Q: The target is a LysR-family regulatory helix-turn-helix protein from Paracidovorax cattleyae.

Target sequence: MASMYLPHLAYLRAVIEHGSFAAAARVCGVSQPAVSHGMRMLQARFDAPLLVREGRRRVPTELALRVAAESRPLAEGIEALVPGGQGRHPAAPGCCAPA

Starting nanobody, numbered sequentially: QVQLQESGGGLVQAGGSLRLSCAVSGIPVSTNMAYWYRQAPGKQRELVAIINKVGQPYYADSAKGRFTISRDNTKNTVYLQMDNLKPEDTAVYYCNAVTKINDYWGQGTQVTVSS

A model of the two together, with the target as the first chain:
């Protein structure tokens, strides 16, 4: 979980929280292709699917649910180490926004 | 003040059912993430089910087909319906709600499934 993956992990959390790539993109302030790309990169990193089709919908795998849930306290722990409090630059609003 | 209070646990025979409730005060369940976790003695706490901000449920593999997470926005309560219970489901079950600011946990309710 290096810092270079934090945006992709935040995209995954947003997809799960909001139920679609479009909604996740809106919340994160990025394009939908950026969210889709992030999901592909995470799947390659884990060498396992994070989303599968169930009928017409894509749903998270159990691995995806666990990664999203476990990544949140890690991201919060890293954020707590940033000098100057909790206000970060809004490069990815909703991704690392204050909770 | 935000509070989460679980109820509905107890002793049940294998194959039986229980419905857990998580009464939430101080924040609306309708717009926040809610989770059920469980922890058996000597094991790490594990995810059971999620209901997301738009009301969509997701499940851990151990829960699929047997457990159902839901919410009642008028009672501000999250539920876990557990059917076809097995001894390996024995654990303390915890409700967890997550806002943008904080992570809130209930005190847990014991579920014991006898063979």
């Amino acid at each position: 979980m290096a810092s270079m993956y934090l945006p992709h992990l935040a995209y995954l959390r947003a997809v799960i929280e909001h139920g679609s790539f479009a909604a996740a993109a809106r919340v994160c302030g990025v394009s939908q292709p950026a969210v889709s790309h992030g999901m592909r990169m995470l799947q390659a990193r884990f060498d396992a699917p994070l989303l599968v089709r169930e009928g017409r919908r894509r749903v998270p795998t159990e691995l995806a649910l666990r990664v999203a849930a476990e990544s949140r306290p890690l991201a919060e722990g890293i954020e707590a180490l940033v000098p100057g409090g909790q206000g970060r630059h809004p490069a990815a609003p909703g991704c690392c926004a204050p909770a | 003040q935000v509070q989460l209070q679980e109820s509905g646990g107890g002793l049940v025979q294998a194959g039986g059912s229980l419905r857990l409730s998580c009464a939430v005060s101080g924040i609306p369940v309708s717009t926040n993430m809610a989770y059920w976790y469980r922890q058996a003695p000597g094991k790490q706490r594990e995810l059971v089910a999620i209901i997301n901000k738009v009301g969509q449920p997701y499940y851990a593999d151990s829960a699929k087909g047997r457990f159902t997470i839901s919410r009642d926005n008028t009672k501000n309560t999250v539920y876990l319906q557990m059917d076809n219970l097995k001894p390996e489901d024995t654990a303390v079950y915890y409700c967890n709600a997550v806002t943008k600011i904080n992570d809130y946990w209930g005190q847990g309710t014991q579920v014991t499934v006898s063979s």

A: All structures and binding effects discussed here are computed predictions, not measurements.

Q: The binder's Thr99, in CDR3, has no steady contact with the target. Is Thr99Leu expected to enhance or reduce affinity?

A: It is expected to enhance it, and this candidate becomes the running best. Leu99 makes no steady contact either, but binder Lys64 gains a salt bridge with target Glu54, and binder Ile101 settles against target Glu76. The benefit may therefore be indirect.

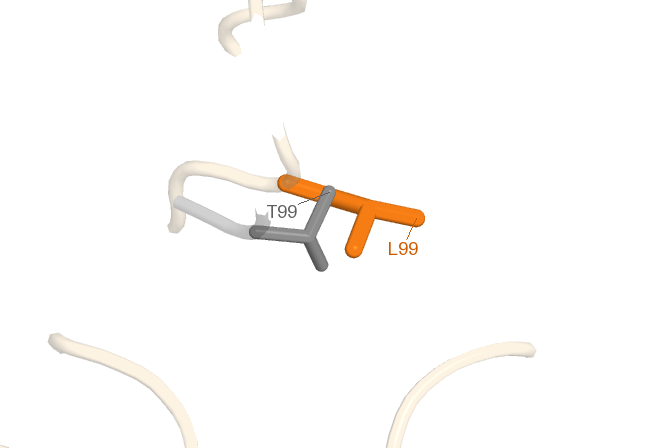
Thr99Leu is shown with the old side chain gray and the new one orange; target residues, blue in close-ups, are too distant to appear here. In every panel, a dashed line is a polar contact in that particular model; the text follows the consensus of the predictions, so the two can differ.

Q: In CDR2, binder Asn52 hydrogen-bonds to the backbone of target Ile16 and rests against Glu17. Should I prioritize Asn52Ile?

A: No, predicted binding falls sharply. No reliable pose emerges, probably because isoleucine's side chain cannot make that hydrogen bond.

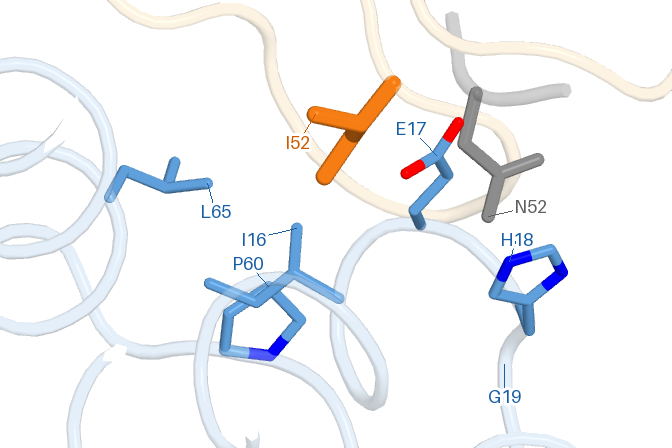
Asn52Ile is shown with target Ile16, Glu17, His18 and Gly19.

Q: How would Asn52Lys, at the same contact with target Ile16 and Glu17, change engagement?

A: It is predicted to weaken engagement greatly, leaving no dependable pose. Lysine can donate a hydrogen bond, but is probably too long to put its donor where asparagine does.

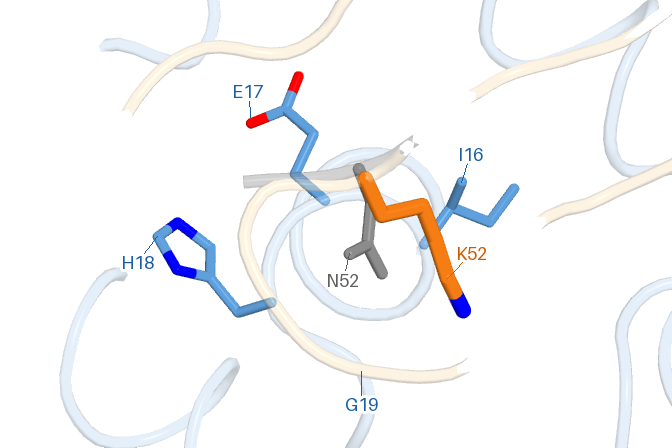
Asn52Lys is overlaid on the earlier pose, beside target Ile16, Glu17, His18 and Gly19.

Q: Binder Ile101, in CDR3, lies against target Glu76. True or false: the Ile101Glu variant is predicted to bind less tightly than the running best.

A: True, and by a wide margin. The binder cannot be placed with confidence, plausibly because the new carboxylate repels target Glu76.

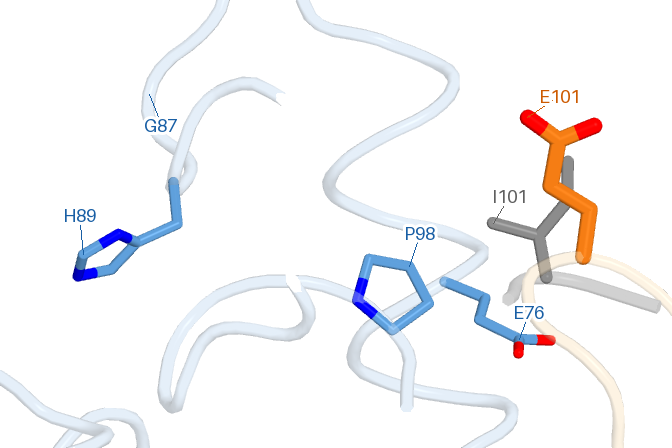
Ile101Glu is shown with target Glu76, Gly87, His89 and Pro98.

Q: Binder Val29 in CDR1 has no steady contact, and Val54 in CDR2 grazes target Glu17 and His18. In CDR3, Val98 meets target Arg72, and Lys100 meets target Ala99. Is combining Val29Ala, Val54Ser, Val98Leu and Lys100Met expected to enhance or reduce affinity?

A: It is expected to reduce it greatly. There is no trustworthy pose to inspect, and no single substitution can be blamed.

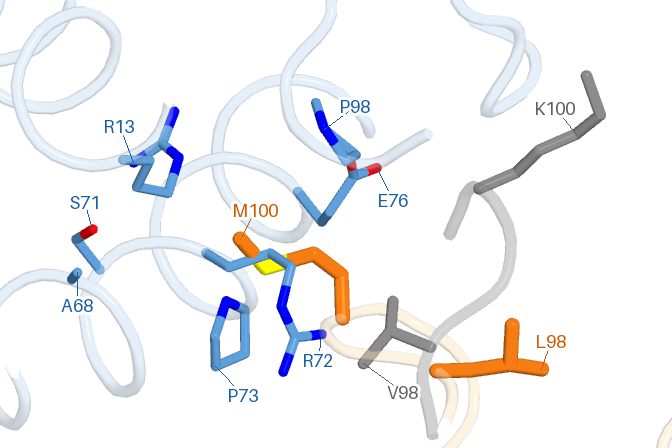
Lys100Met and Val98Leu are overlaid on the earlier pose, with target residues including Arg72, Pro73, Glu76 and Pro98.

Q: Binder Asn52, Val54 and Lys100 have the contacts already described, and Tyr59 in CDR2 brushes target Leu65. Should I prioritize a candidate with Asn52Glu, Val54Ile, Tyr59Trp and Lys100Arg?

A: No, computed binding drops steeply, and the pose is uncertain. Losing Asn52 is a reasonable suspect given its earlier replacements, but this candidate does not isolate it.

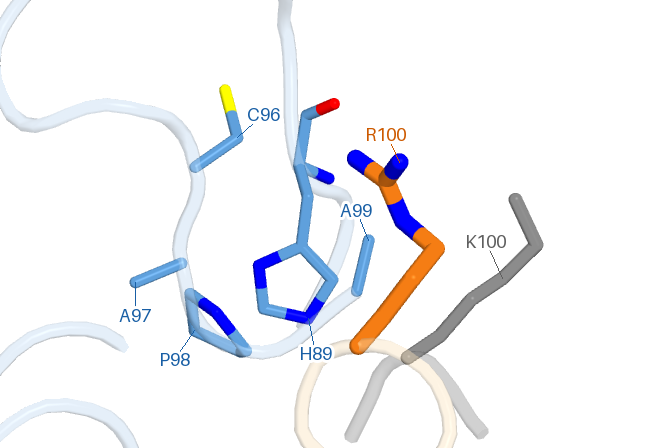
Lys100Arg is overlaid on the earlier pose, near target His89, Cys96, Ala97, Pro98 and Ala99.

Q: How would Ile101Arg change engagement, given that binder Ile101 sits against target Glu76?

A: It strengthens modelled engagement and joins Thr99Leu in the running best. Arg101 still lies against Glu76. No salt bridge is evident, but a positive charge probably suits this acidic spot, which would also explain the opposite result with glutamate.

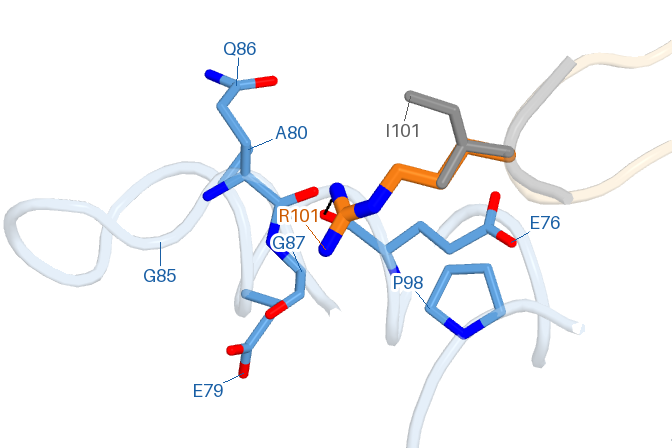
Ile101Arg is shown with target residues including Glu76, Glu79 and Ala80.

Q: Binder Gln56, in CDR2, only skims target Gly19 and Arg57. True or false: the Gln56Glu variant is expected to bind less tightly than the running best.

A: False; predicted binding is roughly equal, and the running best keeps Gln56. Glu56 touches the same residues just as lightly, so its charge apparently gains little from target Arg57 here.

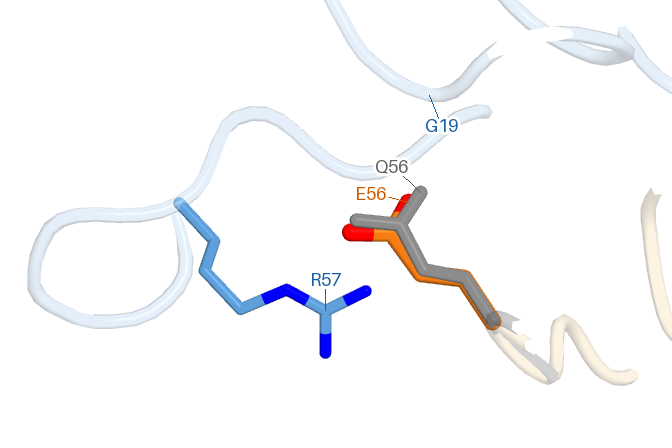
Gln56Glu is shown with target Gly19 and Arg57.

Q: In CDR1, binder Met33 leans on target Glu17. Is Met33Phe expected to enhance or reduce affinity?

A: A large reduction is expected, with no convincing pose. A rigid ring may not fit where flexible methionine can adapt to the surface.

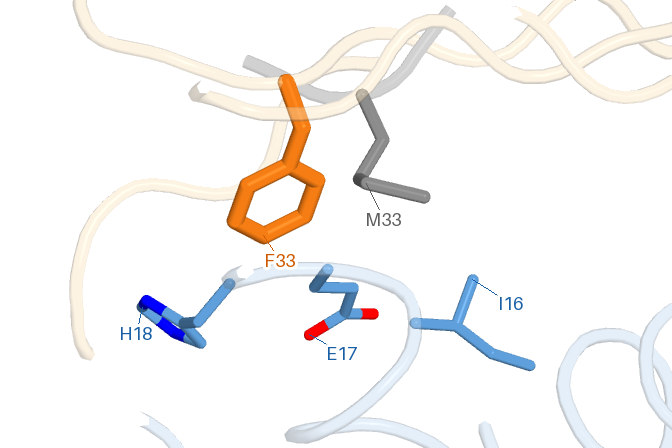
Met33Phe is shown with target Ile16, Glu17 and His18.

Q: In the binder's CDR2, Ile50 presses on target Leu65, Tyr59 brushes it, and Gln56 skims target Gly19 and Arg57. Asn102 in CDR3 has no steady contact. Should I prioritize Ile50Val, Gln56Glu, Tyr59Phe and Asn102Gly together?

A: Yes, predicted binding rises, and all four enter the running best. Glu56 now forms a salt bridge with target Arg57, and binder Arg101 gains contact with target Gly77. Val50 and Phe59 only graze Leu65, while Gly102 has no steady contact. The salt bridge may help, but Gln56Glu alone is neutral, so the gain belongs to the combination.

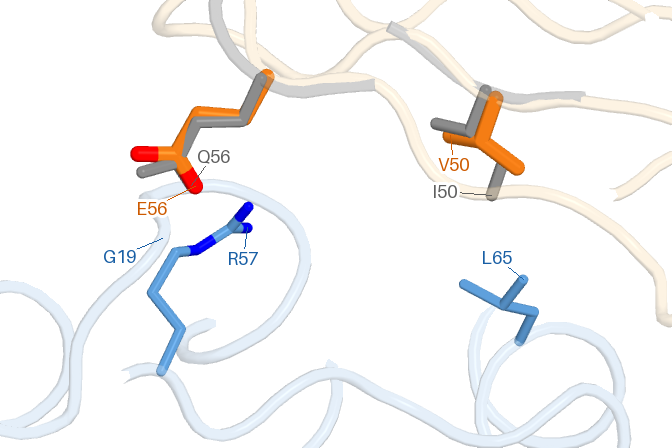
Gln56Glu and Ile50Val are shown with target Gly19, Arg57 and Leu65.

Q: Binder Phe59 has only that glancing contact with target Leu65. How would Phe59Leu change engagement?

A: It is predicted to weaken it. Leu59 grazes Leu65 in the same way, so the contacts do not explain the loss.

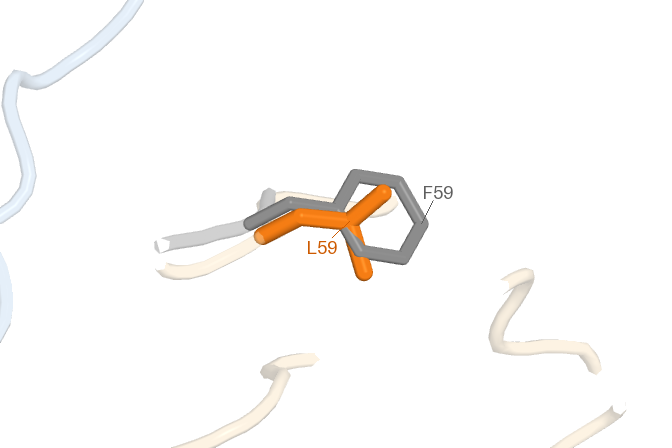
Phe59Leu is shown with no target residue near enough to draw.

Q: Binder Asn52 still bonds to the backbone of target Ile16 and touches Glu17. True or false: the Asn52Tyr variant is predicted to bind less tightly than the running best.

A: True, far less tightly in the prediction, and without a credible pose. Hydrophobic, charged and aromatic replacements all fare badly, suggesting that the site needs both asparagine's compact shape and its hydrogen bond.

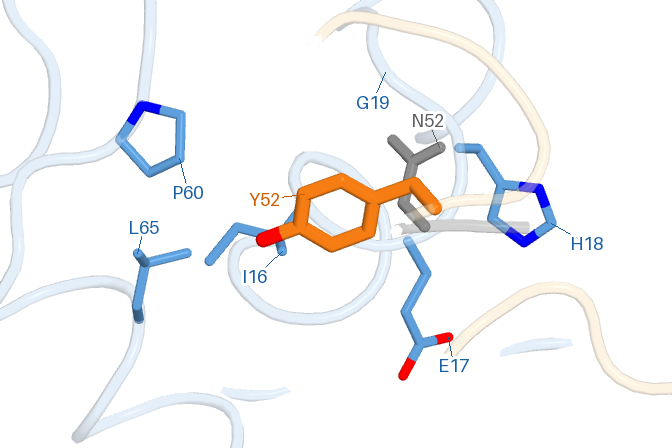
Asn52Tyr is overlaid on the earlier pose, with target residues including Ile16, Glu17, Pro60 and Leu65.

Q: Binder Tyr58, in CDR2, nestles against target Ile16, Val59, Pro60 and Leu65. Is Tyr58Asn expected to enhance or reduce affinity?

A: It is expected to reduce it severely. Asn58 reaches only Pro60 and Leu65. Elsewhere, binder Val54 and Val98 gain contact with target His18 and Arg72 respectively, while binder Arg101 loses target Gly77. A small polar side chain probably covers the hydrophobic patch much less well than a ring.

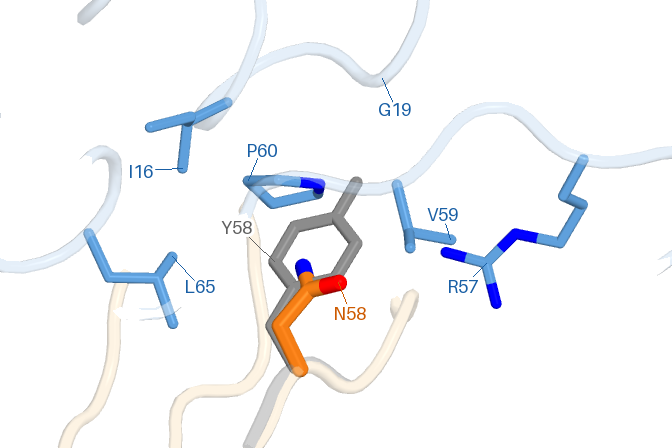
Tyr58Asn is shown with target residues including Ile16, Val59, Pro60 and Leu65.

Q: Should I prioritize Tyr58Phe, where binder Tyr58 covers that same patch?

A: There is no particular reason to; predicted binding is about unchanged, and Tyr58 stays. Phe58 keeps target Ile16, Pro60 and Leu65, though not Val59. This suggests that the ring matters much more than the hydroxyl.

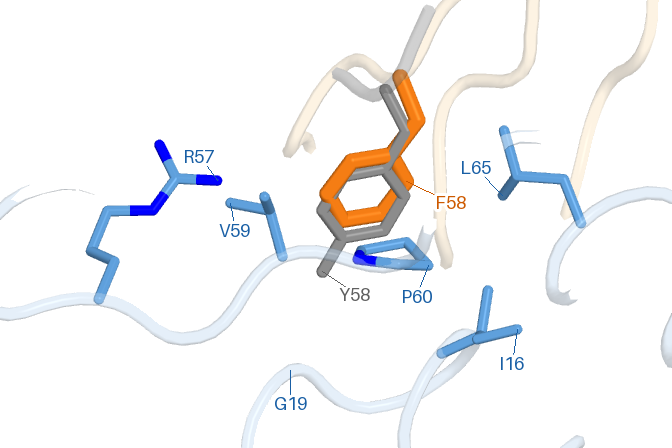
Tyr58Phe is shown with target residues including Ile16, Val59, Pro60 and Leu65.

Q: Binder Arg101 now rests on target Gly77. How would Arg101Gln change engagement?

A: It weakens computed engagement. Gln101 has no steady contact, although binder Val98 picks up target Arg72. Glutamine probably lacks the reach and positive charge that suit the surface around target Glu76.

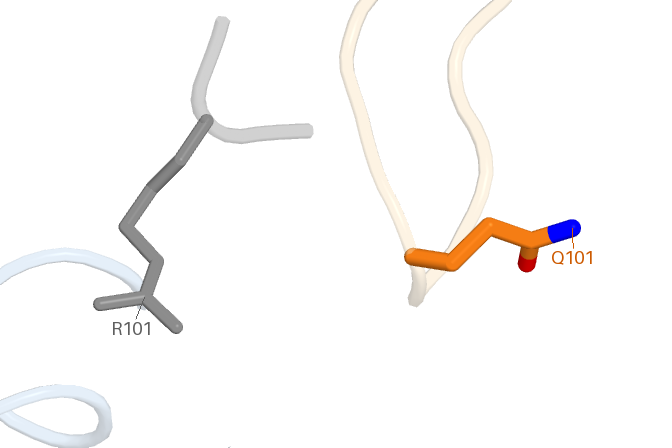
Arg101Gln is shown with the old binder overlaid on the new pose and no target residue near enough to draw.

Q: In the running best, binder Leu99 now sits against target Ala69 and Arg72. True or false: the Leu99Lys variant is expected to bind less tightly.

A: False; predicted binding is roughly equal, and Leu99 stays. Lys99 only brushes Arg72, and binder Arg101 loses target Gly77. However, binder Tyr35 gains contact with target Ala69, which may compensate.

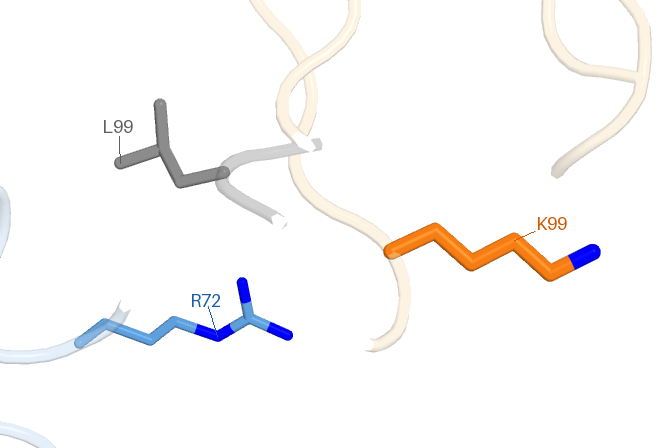
Leu99Lys is shown beside target Arg72, with the old binder overlaid on the new pose.

Q: Which design is best overall?

A: It is the one carrying Ile50Val, Gln56Glu, Tyr59Phe, Thr99Leu, Ile101Arg and Asn102Gly. It is predicted to bind far better than the starting nanobody, and its interface is modelled with confidence.

Final sequence: QVQLQESGGGLVQAGGSLRLSCAVSGIPVSTNMAYWYRQAPGKQRELVAVINKVGEPYFADSAKGRFTISRDNTKNTVYLQMDNLKPEDTAVYYCNAVLKRGDYWGQGTQVTVSS

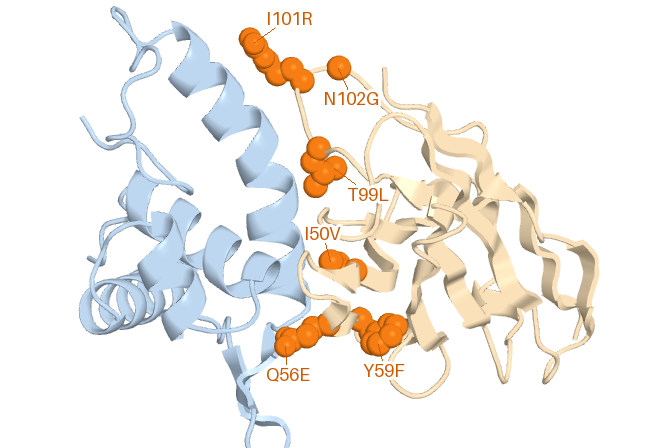
The whole final complex is shown with the target pale blue, the binder pale orange and the side chains that differ from the start as orange spheres.

Q: What does this target want from a binder?

A: The predictions favor a close fit around target Ile16 and Glu17. Binder Asn52 bonds to the Ile16 backbone, flexible Met33 lies against Glu17, and Lys53 holds Glu17 through a backbone hydrogen bond and a salt bridge. Binder position 58 needs an aromatic ring, tyrosine or phenylalanine, over target Ile16, Pro60 and Leu65.

Around that core, the predictions favor complementary charges: binder Glu56 with target Arg57, binder Lys64 with target Glu54, and binder Arg101 near target Glu76 and Gly77. Binder position 99 accepts leucine or lysine. In the binder's framework, Leu47 meets target Leu65, while Ala60 and Asp61 meet target Glu62, although these positions, like Lys53 and Lys64, are untested by substitution.

On the binder, the predictions argue against replacing Asn52, putting phenylalanine at 33, trading the ring at 58 for asparagine or the one at 59 for leucine, and placing glutamine or especially glutamate at 101.